# Shaping an antibody Fv against a DUF6984 protein

A tryptophan on a β-strand, flanked by hydrophobic and acidic side chains, marks the site on our target, a DUF6984 domain-containing protein from Hymenobacteraceae. All structures and binding changes here come from computation, not experiment.

Target: MTKRPIKEQELNLVKHLLQLTSKLNFDLTKFTTVIELEDGGMGSIRFINNKPARVYGTDLVQVEYIDEDKVPVLITVTIGNHQELFELEFWKVDFGKLLRNPNPSEITIKN

Starting Fv: VH: QVQLVQSGAELKKPGASVKLSCKASGYTFTLYHISWVKQATGQGLEWIGEIHPEDGERYYNEKFKGRATLTADKSTSTAYMELRSLRSEDSAVYFCARSFMKYALDIWGTGTTVTVSS VL: DIQMTQSPSSLSASVGDRVTITCKASDHHIAPAAWYQQKPGQAPRLLISGTSYLMTGVPSRFSGSGTGKDYTLTISSLQPEDFATYYCQQVTPRSATFGGGTKVEIK

HC and LC denote the antibody's heavy and light chains, and residues without either label belong to the target. Numbering runs sequentially along each chain. Each variant is built on and compared with the reference, the best design so far.

## The Val93 loop and the Trp91 strand

LC S49A removes a framework hydroxyl from a residue that rests against Val93 and hydrogen-bonds to its backbone. This is predicted to diminish binding sharply, and no reliable pose emerges. The lost hydrogen bond is the likely cause.

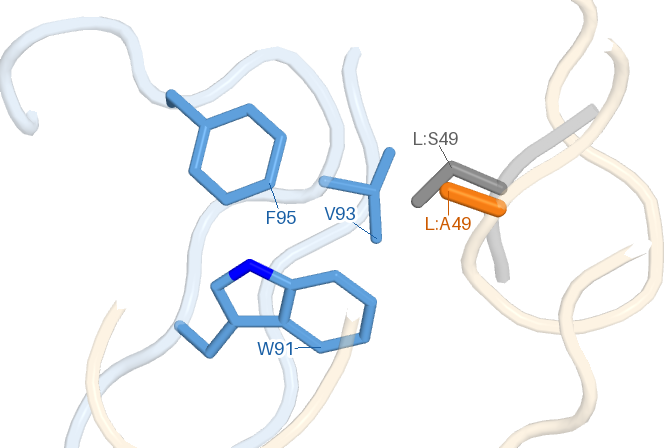
LC S49A near Trp91, Val93 and Phe95, with the old side chain gray, the new one orange and target residues blue. These views use one predicted model apiece and draw its polar contacts as dashes; the text goes by what most predictions agree on, which may be fewer bonds.

HC D106S shortens an aspartate that contacts Phe95, while LC Y53R replaces a ring lying across Val71, Val93 and Asp94. The modelled interface deteriorates severely, leaving the placement uncertain. Arginine may cover the valines poorly, though either mutation could be responsible.

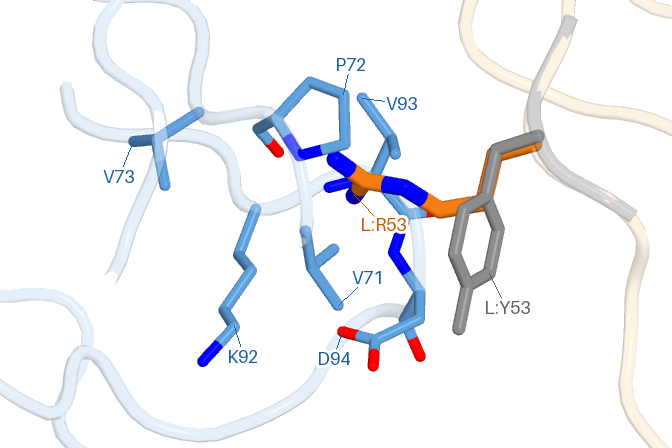
LC Y53R, overlaid on the earlier pose, beside Val71, Val93 and Asp94.

HC T30I alters a threonine that grazes Glu38. With it comes HC Y103S, at a tyrosine that leans on Trp91 and hydrogen-bonds to Gln62, Thr76 and Glu89. The pair is predicted to destabilize the complex greatly, with no dependable pose. Serine is probably too short to reach those partners.

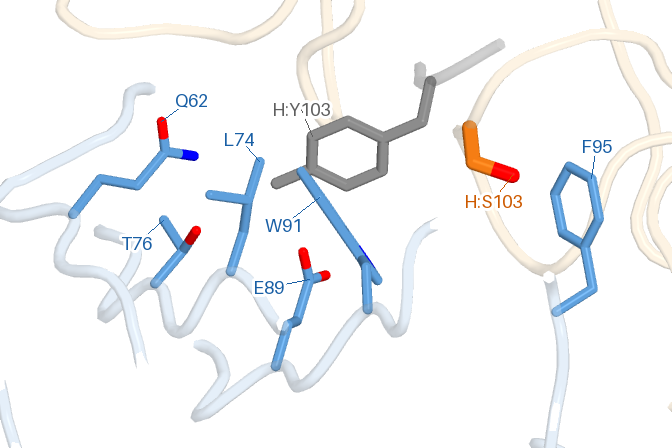
HC Y103S with Gln62, Thr76, Glu89 and Trp91.

HC Y32F takes the hydroxyl off a ring at the edge of Phe95, and HC F100Y adds one to a ring nestled among Asp39, Met42, Trp91 and Phe95. This variant is predicted to boost binding and becomes the reference. HC Tyr100 keeps those neighbors and hydrogen-bonds to Asp39, Ser44 and the Phe90 backbone, while HC Phe32 settles against Phe95. Each ring seems better matched to its surroundings, but their contributions cannot be separated.

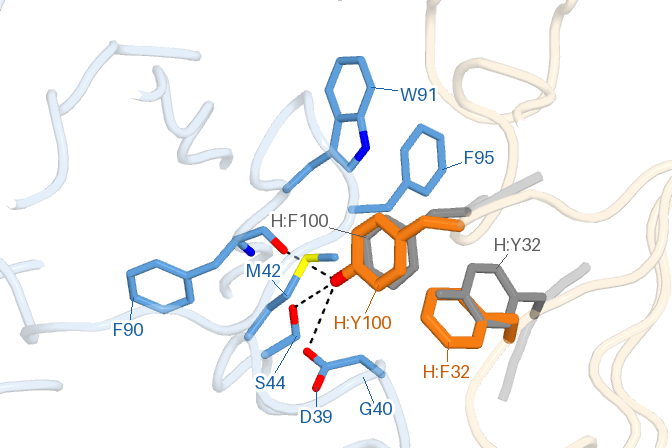
HC F100Y and HC Y32F around Asp39, Met42, Ser44, Phe90, Trp91 and Phe95.

HC T30V and HC Y103L put aliphatic side chains at the light contact with Glu38 and at the tyrosine that now engages Glu89 and Trp91. They are predicted to impair binding, and the pose is unresolved. Leucine could lie against tryptophan, but it cannot donate a hydrogen bond to Glu89, which may explain the loss.

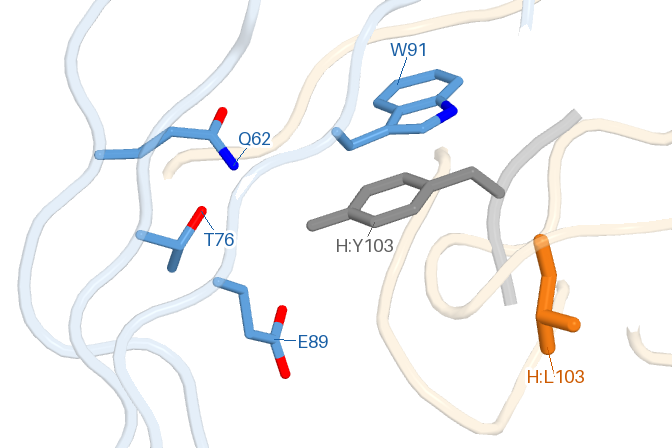
HC Y103L facing Gln62, Thr76, Glu89 and Trp91.

HC Y100R replaces the new tyrosine between Met42, Trp91 and Phe95, and LC Y53I replaces the one covering Val71, Pro72, Val93 and Asp94. The modelled interface deteriorates drastically, with no trustworthy geometry. Both mutations remove a broad, flat ring from a largely nonpolar patch, so either or both may be at fault.

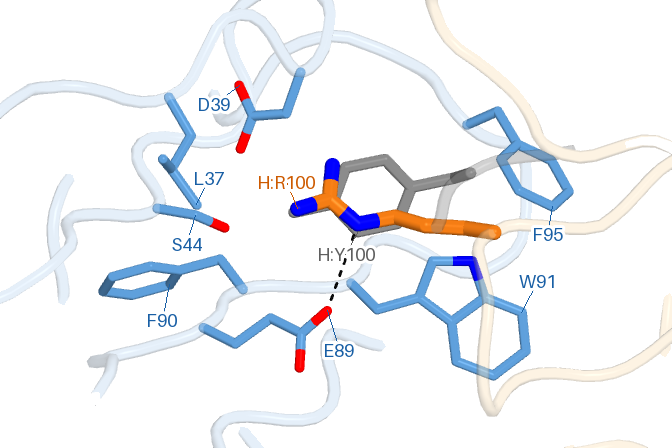
HC Y100R amid Asp39, Ser44, Phe90, Trp91 and Phe95.

HC Y103R changes the tyrosine at Glu89 and Trp91, while LC G50L enlarges a glycine just within reach of Trp91 and Val93. Together they are predicted to diminish binding greatly, and the Fv finds no convincing position. Arginine could in principle pair with Glu89, whereas leucine may crowd the space glycine leaves open. This variant cannot assign the blame.

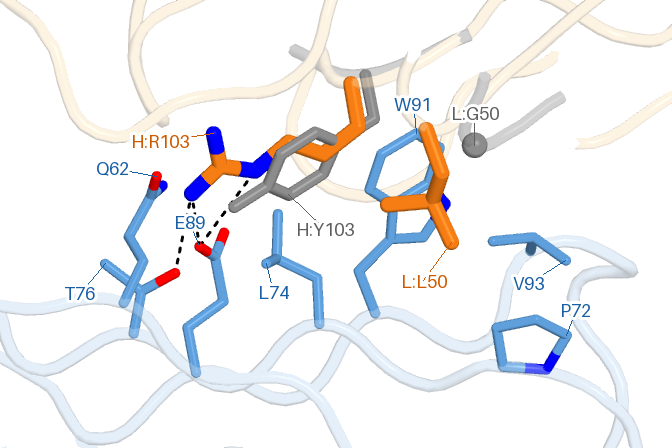
HC Y103R and LC G50L near Leu74, Glu89, Trp91 and Val93.

## From Tyr56 across the sheet to Phe95

LC I30L reshapes a side chain that skims Gln62 and Lys110, and LC R94L replaces an arginine resting on Tyr56. Predicted binding is essentially unchanged, so the reference stays. LC Leu30 meets Asp59 and Gln62, but LC Leu94 hardly reaches Tyr56, and HC Ala104 leaves Trp91. The gains and losses may cancel.

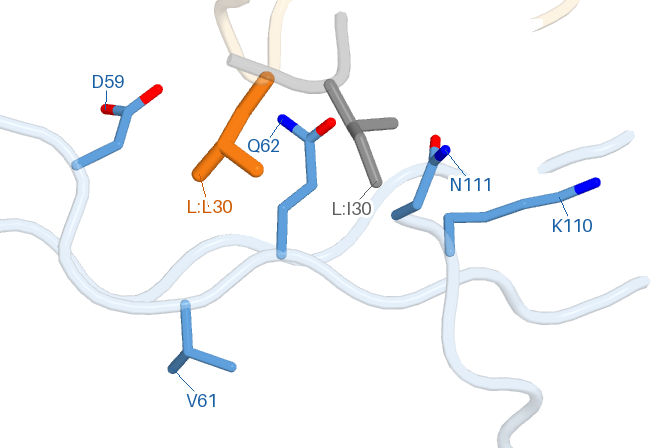
LC I30L beside Asp59, Gln62 and Lys110.

HC Y103M and LC R94M substitute methionine for the tyrosine at Glu89 and Trp91 and for the arginine at Tyr56. This is predicted to impair binding severely, without a credible pose. Since LC position 94 tolerated leucine, suspicion falls on HC Met103, another poor partner for a carboxylate.

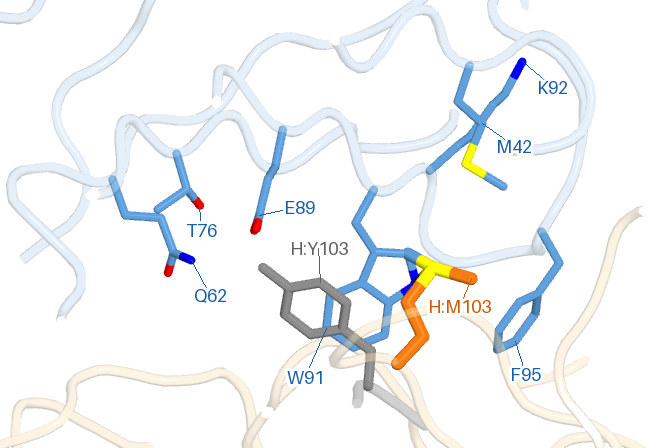
HC Y103M near Thr76, Glu89 and Trp91.

HC D106N neutralizes the aspartate against Phe95 while keeping its shape. The mutation is predicted to stabilize the complex and is carried forward. The asparagine still touches Phe95, and HC His52 and HC Glu54 actually lose their contacts with Glu38, so contacts do not explain the gain. An amide may be easier than a charge to bury beside an aromatic ring.

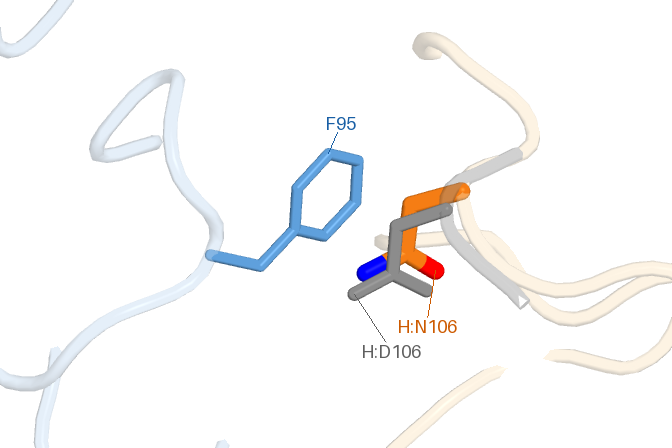
HC D106N next to Phe95.

LC S49K puts a long, charged side chain at the serine bonded to the Val93 backbone. The predicted complex is strongly destabilized and its pose indeterminate. Lysine probably lacks room here and cannot reproduce the serine's short-range bond.

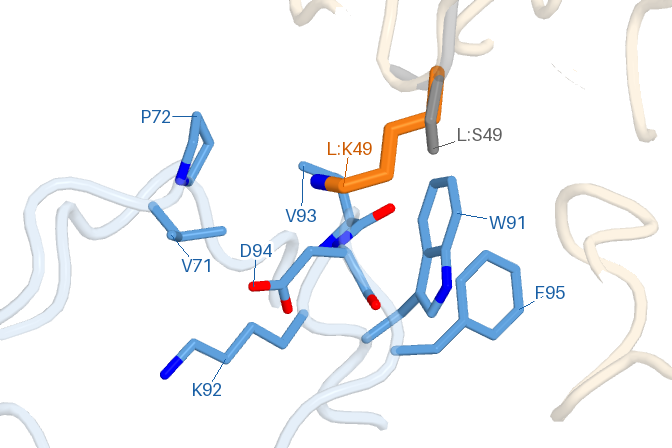
LC S49K, overlaid on the earlier pose, near Trp91, Val93 and Phe95.

HC D55N neutralizes a residue now only marginally touching Arg46. HC K102R accompanies it, at a lysine that contacts Tyr56 and forms salt bridges with Asp59 and Glu89. The pair is predicted to improve binding and gives a new reference. HC Arg102 retains those interactions and hydrogen-bonds to Tyr56, as does the LC Pro93 backbone, while HC Asn55 has no steady partner. Arginine's broader hydrogen-bonding group may help, as may shedding a negative charge.

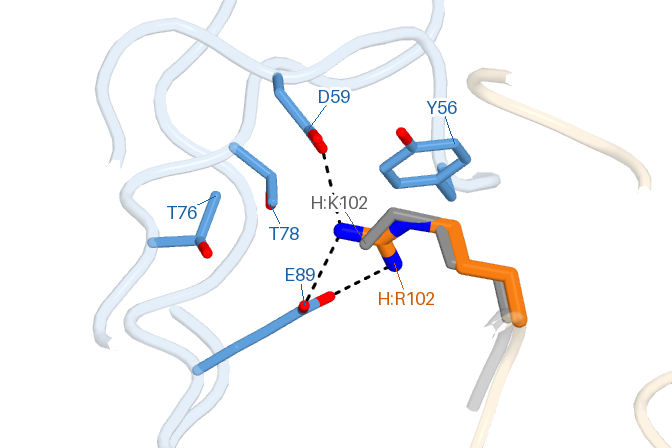
HC K102R with Tyr56, Asp59 and Glu89.

LC S49N offers an amide in place of the hydroxyl at Val93. It is predicted to diminish binding. The asparagine keeps the backbone hydrogen bond and reaches Trp91, but LC contacts with Gln62, Asp94 and Tyr56 disappear. The extra bulk seems to shift the light chain, suggesting that size matters here as well as polarity.

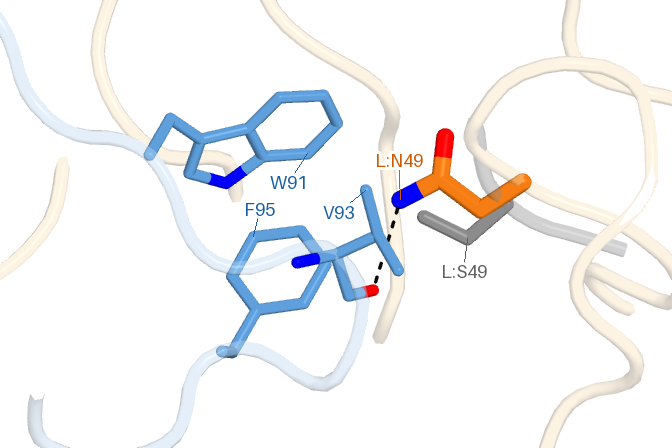
LC S49N beside Trp91, Val93 and Phe95.

## The Glu38 loop and the acidic strands

HC E54A trims a glutamate lying against Glu38, and LC P93G replaces a proline that touches Tyr56 and bonds to it through the backbone. The modelled interface improves, and both mutations are kept. HC Ala54 and HC His52 contact Glu38, and LC Arg94 forms a salt bridge with Glu89. LC Gly93 and HC Arg102 largely withdraw from Tyr56, and HC Tyr103 switches its hydrogen bond from Glu89 to Gln62. Relief of charge repulsion is a plausible reason, though a more flexible LC loop could contribute.

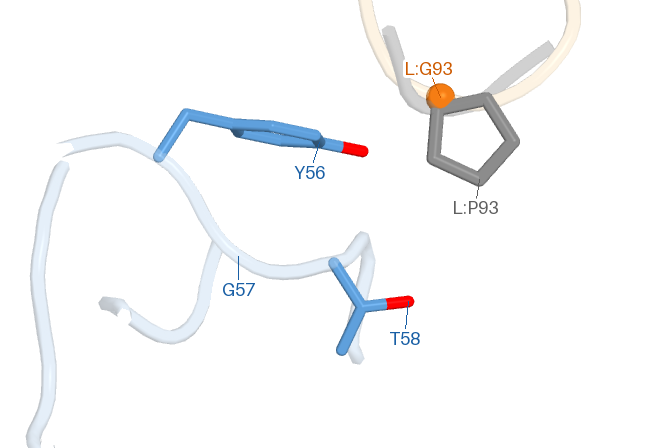
LC P93G near Tyr56, Gly57 and Thr58.

HC L31D places a carboxylate where leucine contacts Glu38 and Gly40. This is predicted to boost binding, and the variant becomes the reference. The aspartate touches only Gly40, while neighboring HC Thr30 gains a hydrogen bond to Glu38. Charge alone would argue against this mutation, but the smaller, polar side chain may let the loops fit together better.

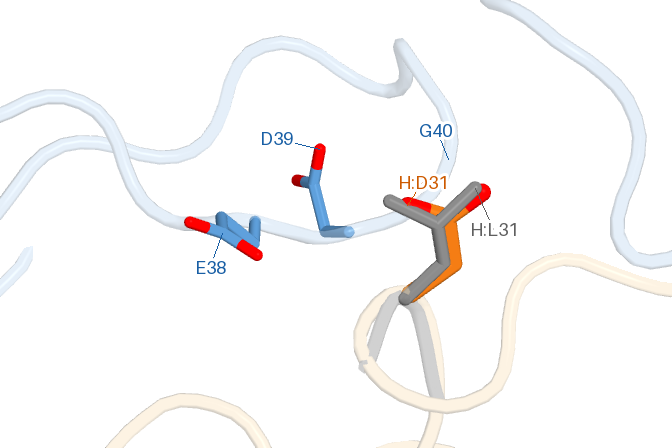
HC L31D alongside Glu38, Asp39 and Gly40.

HC M101K replaces a methionine lying on Glu89, and HC Y103R replaces the tyrosine now engaging Gln62 and Trp91. The combination is predicted to stabilize the complex and is retained. HC Lys101 forms salt bridges with Glu87 and Glu89, and HC Arg103 with Asp59 and Glu89 while still covering Trp91. HC Arg102 gives up Asp59, and HC Tyr100 gives up Asp39. Charge complementarity probably drives the gain. The earlier loss with HC Y103R may therefore reflect LC G50L or the different surrounding sequence.

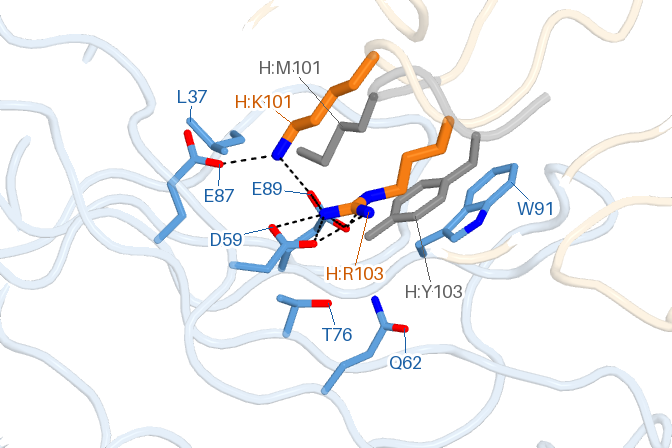
HC Y103R and HC M101K facing Asp59, Glu87, Glu89 and Trp91.

## What this target wants

That variant is the best overall, with a confidently modelled interface and far better predicted binding than the starting Fv.

Final Fv: VH: QVQLVQSGAELKKPGASVKLSCKASGYTFTDFHISWVKQATGQGLEWIGEIHPANGERYYNEKFKGRATLTADKSTSTAYMELRSLRSEDSAVYFCARSYKRRALNIWGTGTTVTVSS VL: DIQMTQSPSSLSASVGDRVTITCKASDHHIAPAAWYQQKPGQAPRLLISGTSYLMTGVPSRFSGSGTGKDYTLTISSLQPEDFATYYCQQVTGRSATFGGGTKVEIK

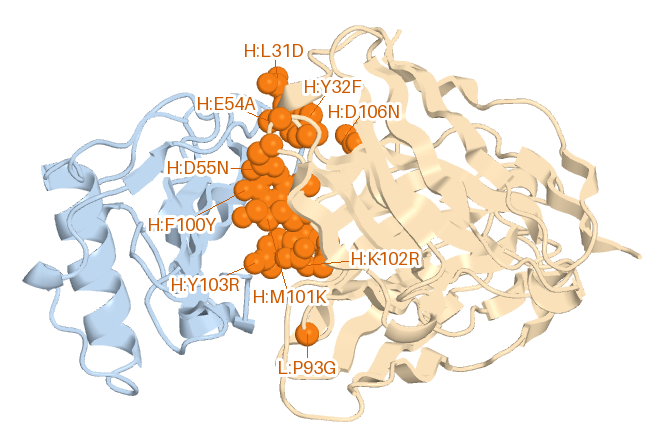
The final complex, with the target pale blue, the Fv pale orange and side chains changed from the start as orange spheres.

The predictions favor an interface centered on HC CDR3. HC Tyr100 supplies a ring for Met42, Trp91 and Phe95 and a hydroxyl for Ser44 and the Phe90 backbone. HC Lys101 and HC Arg103 answer the acidic cluster of Asp59, Glu87 and Glu89. HC position 103 appears to need a long side chain that both covers Trp91 and donates hydrogen bonds, as tyrosine and arginine can.

Around this center, the models prefer HC Phe32 and neutral HC Asn106 beside Phe95, and compact HC Asp31 and HC Ala54 at the Glu38 loop. The Val93 loop is best served by the small hydroxyl of LC Ser49, with the ring of LC Tyr53 alongside.

The predictions argue against alanine or larger residues at LC position 49, and against short or nonpolar ones at HC position 103. More tentatively, because the mutations came in pairs, they discourage enlarging LC Gly50 or removing the rings at HC position 100 and LC position 53.